Engineer: The target is a DUF192 domain-containing protein from Blastopirellula: MGFSTGQLVDAEDGEILLPRLYLAADFWHRFRGLQLHRPLEDDEGLLLYPCRSVHTCFLRFSLDLHFFASNGRWLGEQLNVRPFRASAGVRDAAIVIETNSRCQRRFHPDRPVQVALNSAYSRHLPVELLRSC

The starting antibody Fv, numbered sequentially along each chain, is: VH: DVQLQESGPSLVKPSQTLSLTCSVTGDSVTSHRNSWIRKFPGNRLEYMGFVLPNGVTVYNPSLKSRISITRDTSKNQYYLDLNSVTTEDTATYYCANKIGEYWGQGTLVTVSA VL: DIVLTQSPATLSVTPGNSVSLSCRASQSLFFPVHWYQQKSHESPRLLIKYTNELLSGIPSRFSGSGSGTDFTLSINSVETEDFGMYFCQQDNIQSSTFGGGTKLEIK

Co-folded model of the target and the binder:
């Protein structure tokens, strides 16, 4: 079991926005048995695709949720989402990126994002990041 | 008002290096993505590569062993070098700024003995 | 490598009718597709960026849509100046590719 890893970048100028981005495309839709073992670091993000909403029933810490359309445009955010919550989702969202609640990362509708899957494609999710419930 | 202009030879011999210059006015070569694209006979476009504002270059994998894109900020120019050309490299070469919002007029380069 | 397949290769249309041009990716994309027009002896012109965003100065009869592997450029009520080549481009910061093009010609 492995996750792709990469960087979140500005789609137009290539500025690195999140240098350690984990992609969770294969595991979003299953029974949500996975949960973050530890908070994300300031330079980490967890990308969920396809995804319109997220619940935090199995989390032990707060997260920021950032919602994007399929073209990479930012649609909105839900900051400091506490454990044991369900996000209502955002209309037209296709991607959700989770960041820690301490990071003051801001995205803008006029600055679309992309994922850079550099040669650092990871075949394994870091054990300390996710655990099955 | 951004303008781009390609310059360089119109005829290159096989095995030589094709070198082209893109001169940019109305924008800095370090402010936005700057690309090289070519159009083959028969109307097929190929994205050759680009340089990002931070200096990172990205190349088409099929060209990676032969291509180099560089820039000179003092002249506000960026360059294409394509090594070891063959007749299959005969094309119209374009420079483009941002995603492709601005294009040069294109320059035909023929590779022939 | 992602391959973009544009269909049809040639589309003949009477001015005033509407058309849709298809661009299909060989892999599922959540990255944007851009659309270009190129007329004979001209440089390409960007019409639509980020799948569905019309550039300033492009007539509103042009629109874009799609996601995943299927993308569409639509032209409502084609005008005589619209004839020419149309290309889709997958814009990935790590790799960018063009489709093979669709020729829009008068019927």

Analyst: Structures and outcomes alike are computed, not measured, with each effect drawn from comparing predicted interfaces.

Engineer: The first trial is H:R33K, where H: and L: mark the binder's heavy and light chains and target residues have no prefix. True or false: it is predicted to bind less tightly than the starting design, our reference.

Analyst: True, far less tightly, so the reference stays. In CDR-H1, H:R33 hydrogen-bonds to the backbone of A11, while the lysine variant cannot be placed reliably. Lysine keeps the charge but may lack the reach and hydrogen-bonding geometry of arginine.

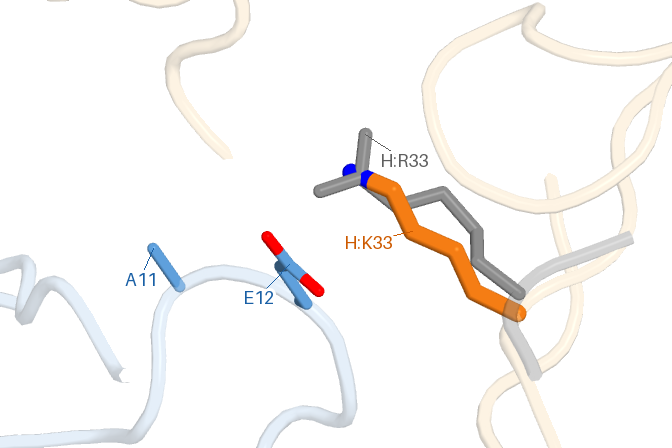
H:R33K is overlaid on the reference pose near A11 and E12, with the old side chain gray, the new one orange and target residues blue. Each close-up shows one of several predicted models, with close polar atoms joined by dashes; only those that persist from model to model count as bonds in the text.

Engineer: With H:P53S/L:F30L/L:Q94G, does predicted binding go down?

Analyst: Yes, steeply. In the reference, H:P53 in CDR-H2 rests against D13, and L:F30 in CDR-L1 against Y49, I95 and V115. L:Q94 in CDR-L3 contacts A116 and L117, hydrogen-bonding to the latter's backbone. The variant has no dependable pose. A smaller hydrophobic group or the missing amide could matter, but the replacements cannot be separated.

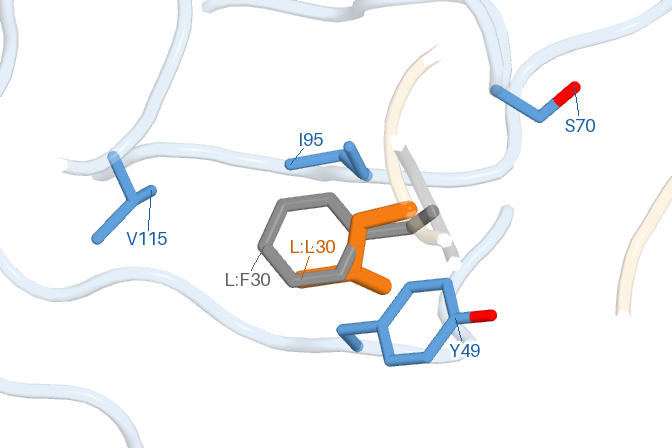
L:F30L is overlaid on the reference pose near Y49, S70, I95 and V115.

Engineer: Does L:F31N make the binder less sticky in the prediction?

Analyst: No, it is predicted to be stickier and becomes the reference. In CDR-L1, L:F31 lies against Q114 and V115, whereas asparagine makes no lasting contact. Nearby, however, L:L29 gains contact with Y49. Removing the bulky ring may let the loop settle more favorably.

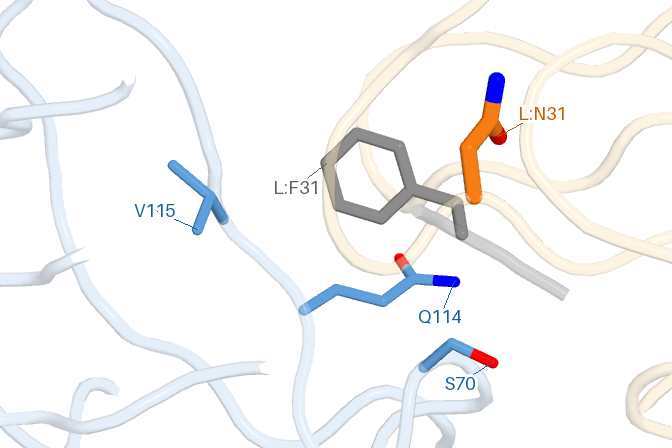
L:F31N is shown with S70, Q114 and V115.

Engineer: True or false: L:L29K/L:Y50R/L:N92R is expected to bind less tightly than this new reference.

Analyst: True, by a wide margin. L:L29 sits against L23, L47 and Y49. In CDR-L2, L:Y50 contacts A11, E12, N71 and P112, with a hydrogen bond to E12 and a backbone hydrogen bond to N71. L:N92 in CDR-L3 only grazes Q114 and V115. The variant's placement is uncertain. Positive charges may suit these partly nonpolar surfaces poorly, though no single replacement can be blamed.

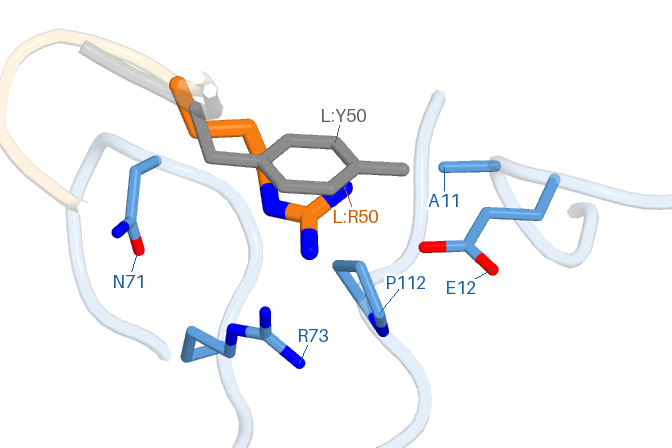
L:Y50R is overlaid on the reference pose near A11, E12, N71, R73 and P112.

Engineer: After H:L52W/L:Q27G/L:L29M, does computed binding go down?

Analyst: No, computed binding goes up, and all three replacements join the reference. In CDR-H2, H:L52 only brushes E12, D13 and G14, while tryptophan lies along that loop from A11 to G14. L:M29 keeps leucine's partners, L23, L47 and Y49, and neither L:Q27 nor L:G27 holds a contact.

Elsewhere, L:S28 gains a backbone hydrogen bond to Y49, L:N31 pairs backbone to backbone with S70, and L:P32 meets N71. H:R33 loses its bond to A11, and L:I93 loses its G14 contact and backbone bond to Q114. The broad indole ring plausibly helps, but so might the fit of CDR-L1, and this trial isolates neither.

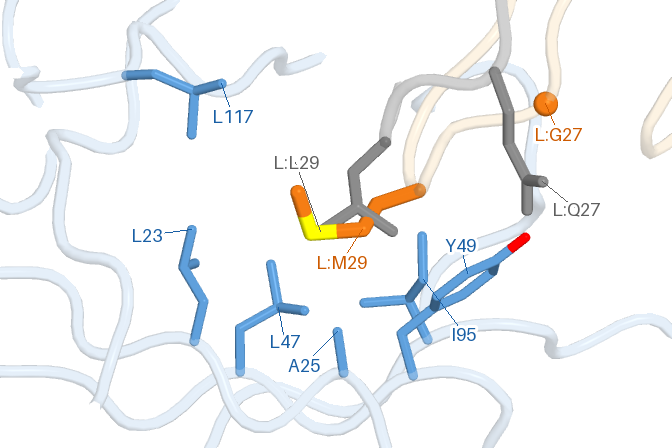
L:L29M and L:Q27G are shown with L23, A25, L47, Y49, I95 and L117.

Engineer: Is the binder expected to become less sticky with L:S28F?

Analyst: Yes, less sticky. The backbone hydrogen bond to Y49 gives way to packing against that residue, and the binder shifts. L:F30 picks up L23, A25 and L47 but leaves F68 and G72, while L:M29 loses Y49. The large ring seems to displace a loop that fits better with serine.

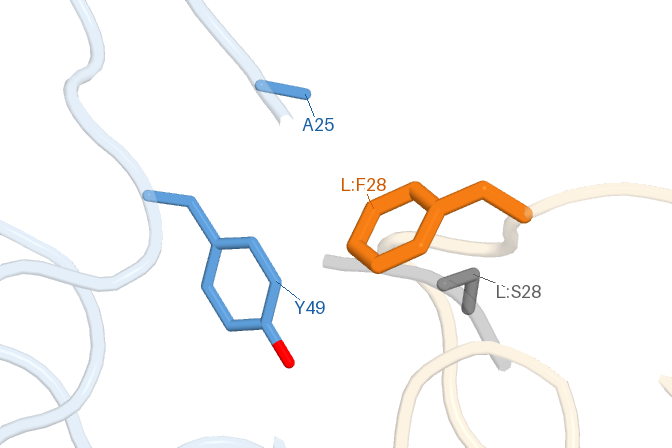
L:S28F is shown with A25 and Y49.

Engineer: True or false: H:P53D is modelled as binding less tightly than the reference.

Analyst: True, much less tightly. Proline rests against D13, and with aspartate no trustworthy arrangement emerges. A likely reason is repulsion between the carboxylates, perhaps compounded by losing proline's restraint on the loop.

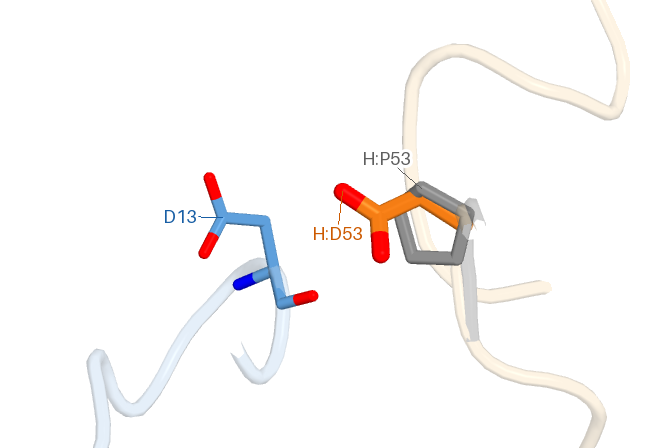
H:P53D is overlaid on the reference pose beside D13.

Engineer: Does predicted binding fall with L:S28K?

Analyst: Yes, it falls. The backbone bond to Y49 disappears, and lysine finds no stable partner. H:E101 also ends up near the like-charged E12. Since phenylalanine loses the same bond, a small side chain may be what lets this backbone approach Y49.

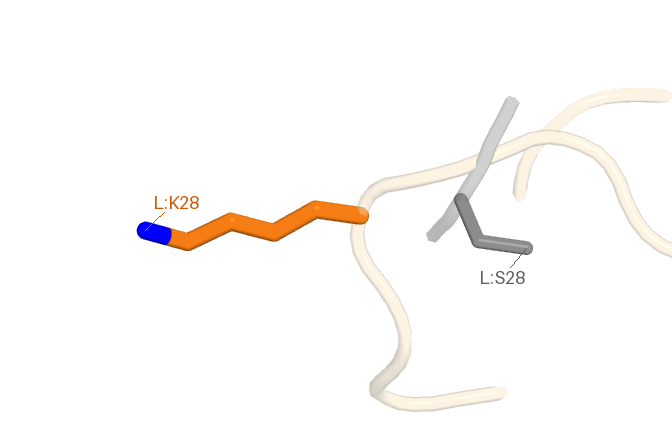
L:S28K is shown with the old binder laid onto the new pose and no target residue near enough to draw.

Engineer: Does L:M29L/L:Y50F/L:N92K make the modelled binder less sticky?

Analyst: Yes, far less sticky in the prediction. The variant cannot be positioned with confidence, so its contacts are unknown. Leucine reaches the same patch as L:M29 in the earlier reference, which points suspicion elsewhere. Phenylalanine lacks the hydroxyl that L:Y50 can offer E12, and L:N92K adds charge near Q114 and V115. Either could contribute.

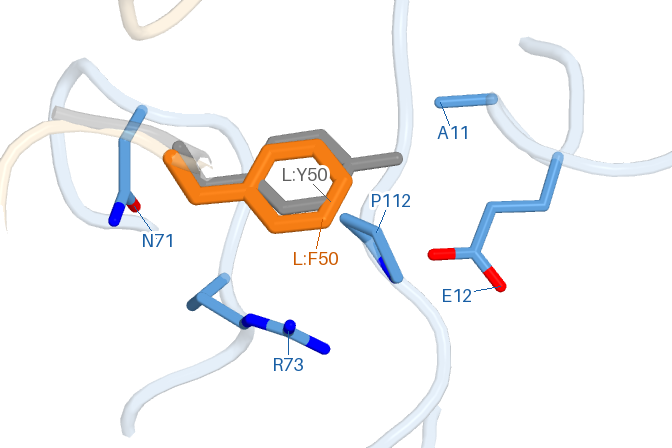
L:Y50F is overlaid on the reference pose near A11, E12, N71, R73 and P112.

Engineer: True or false: L:N92Y is predicted to bind less tightly.

Analyst: True. Asparagine skims Q114 and V115, and tyrosine skims only Q114. L:F30 gains L47, L:P32 gains Q114, and L:I93 recovers its backbone bond to Q114. However, H:W52 loses A11, L:F30 loses F68, and L:S28 loses its bond to Y49. The added bulk appears to disturb the interface while contributing little itself.

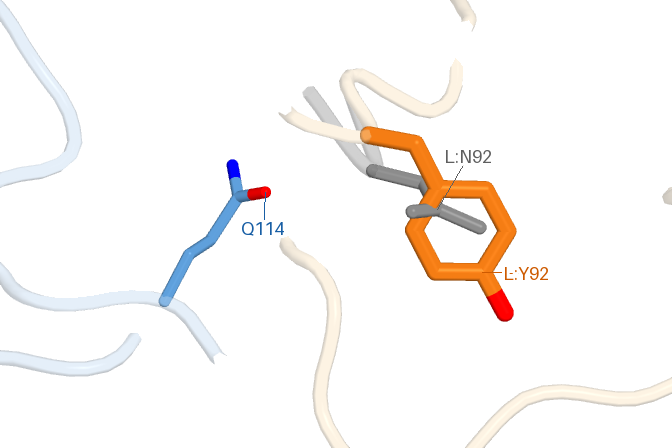
L:N92Y is shown with Q114.

Engineer: With H:W52L/L:N31F/L:P32N, does expected binding drop?

Analyst: Yes, sharply. These replacements remove the tryptophan along A11 to G14, restore a bulky ring where L:N31 bonds to the S70 backbone, and take away the proline against N71. No reliable pose results. Two of them reverse earlier accepted replacements, but their separate costs are unknown.

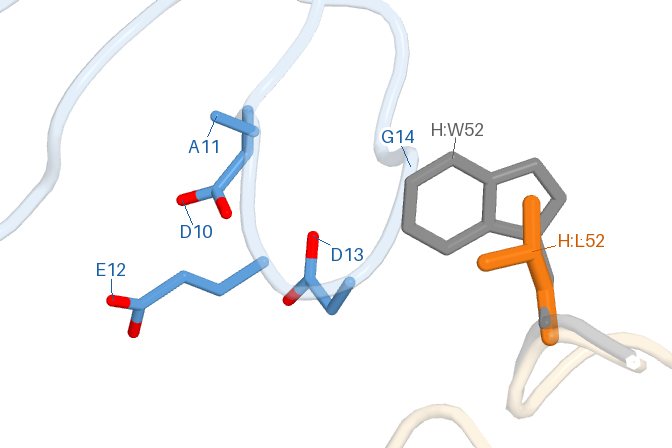
H:W52L is overlaid on the reference pose near D10, A11, E12, D13 and G14.

Engineer: Is L:Y50D predicted to make the binder less sticky?

Analyst: Yes, much less sticky. Tyrosine contacts E12, N71 and P112 and forms hydrogen bonds with the first two. Aspartate retains only packing against N71, and the binder sits differently. It is probably too short to fill the site, and its charge is a poor match for E12.

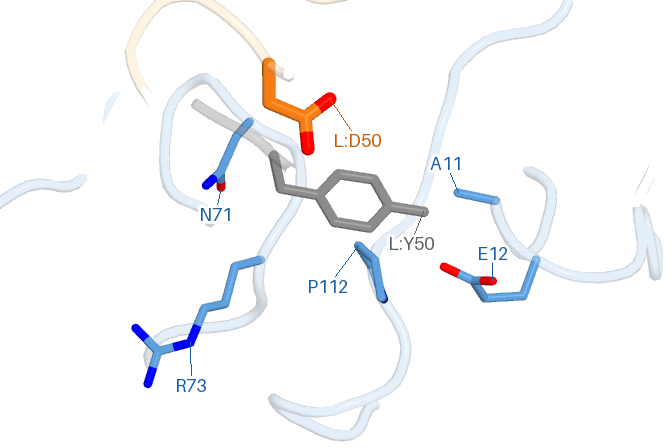
L:Y50D is shown with A11, E12, N71, R73 and P112.

Engineer: True or false: H:P53A has weaker computed binding than the reference.

Analyst: True, it is predicted to be weaker. Alanine fails to hold proline's contact with D13, and a new contact between L:F30 and L47 does not compensate. The loss is milder than with aspartate, suggesting that proline's shape matters and that negative charge adds a further penalty.

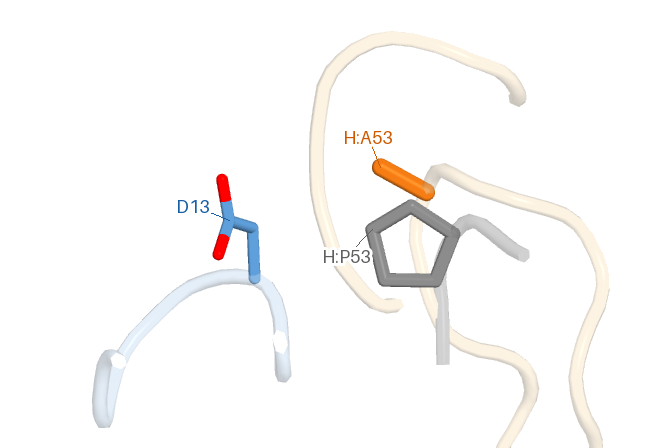
H:P53A is shown with D13.

Engineer: Does modelled binding go down after H:W52L/H:P53A/L:M29E?

Analyst: Yes, a long way. Of tryptophan's partners, H:L52 keeps only D13, while H:A53 and L:E29 make no persistent contact. The pose moves, L:S28 loses its bond to Y49, and L:F30 leaves F68 and G72. The drop exceeds that of H:P53A alone, plausibly because leucine covers less of the target loop and glutamate suits the hydrophobic patch poorly.

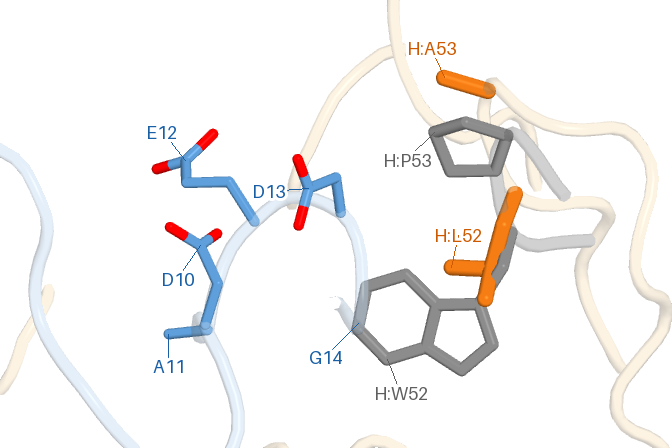
H:W52L and H:P53A are shown with D10, A11, E12, D13 and G14.

Engineer: With H:V58T/L:P32S/L:N52D, is the binder expected to be less sticky?

Analyst: Yes, far less. In the reference, H:V58 in CDR-H2 has no regular target partner, L:P32 leans on N71, and L:N52 in CDR-L2 just reaches N71. The variant has no convincing placement. Losing proline might loosen CDR-L1, but these sparse contacts do not explain so large a drop.

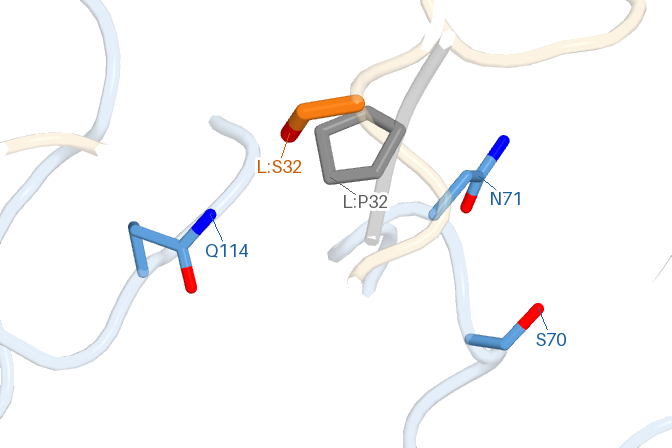
L:P32S is overlaid on the reference pose near S70, N71 and Q114.

Engineer: Which design is best overall?

Analyst: The one carrying H:L52W/L:Q27G/L:L29M/L:F31N. Its predicted binding is far better than the starting design's, with moderate confidence in the interface. Its sequence is: VH: DVQLQESGPSLVKPSQTLSLTCSVTGDSVTSHRNSWIRKFPGNRLEYMGFVWPNGVTVYNPSLKSRISITRDTSKNQYYLDLNSVTTEDTATYYCANKIGEYWGQGTLVTVSA VL: DIVLTQSPATLSVTPGNSVSLSCRASGSMFNPVHWYQQKSHESPRLLIKYTNELLSGIPSRFSGSGSGTDFTLSINSVETEDFGMYFCQQDNIQSSTFGGGTKLEIK

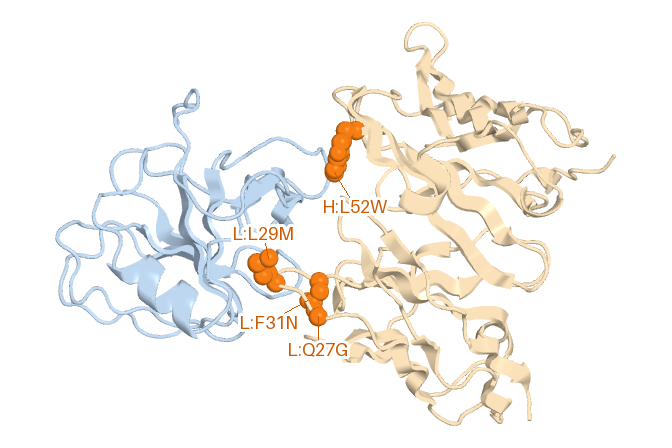
The whole final complex is shown with the target pale blue, the binder pale orange and side chains that differ from the start as orange spheres.

Engineer: What does this target want from a binder?

Analyst: The predictions favor broad, shape-matched contact along the target's A11 to G14 loop, supplied by aromatic H:W52 and rigid H:P53. They favor L:Y50, whose ring and hydroxyl suit the site formed by E12, N71 and P112. They also favor hydrophobic side chains in CDR-L1, with L:M29 against L23, L47 and Y49, and L:F30 among F68, G72, I95 and V113 to V115. Around these, compact L:S28 and L:N31 allow backbone hydrogen bonds, and L:P32 meets N71.

Polar contacts complete the interface: L:E53 forms a salt bridge with R73 and a hydrogen bond to N71, L:D91 a backbone bond to Q114, and L:Q94 a bond to the L117 backbone. The first two are never varied, and the evidence for H:W52, L:M29, L:F30, L:P32 and L:Q94 comes only from combined replacements.

The predictions disfavor aspartate in place of H:P53 or L:Y50, beside the target's acidic loop, and large side chains in place of L:S28, L:N31 or L:N92. Charge in place of L:M29 is probably best avoided too, and even the conservative H:R33K is predicted to be very costly in the starting design.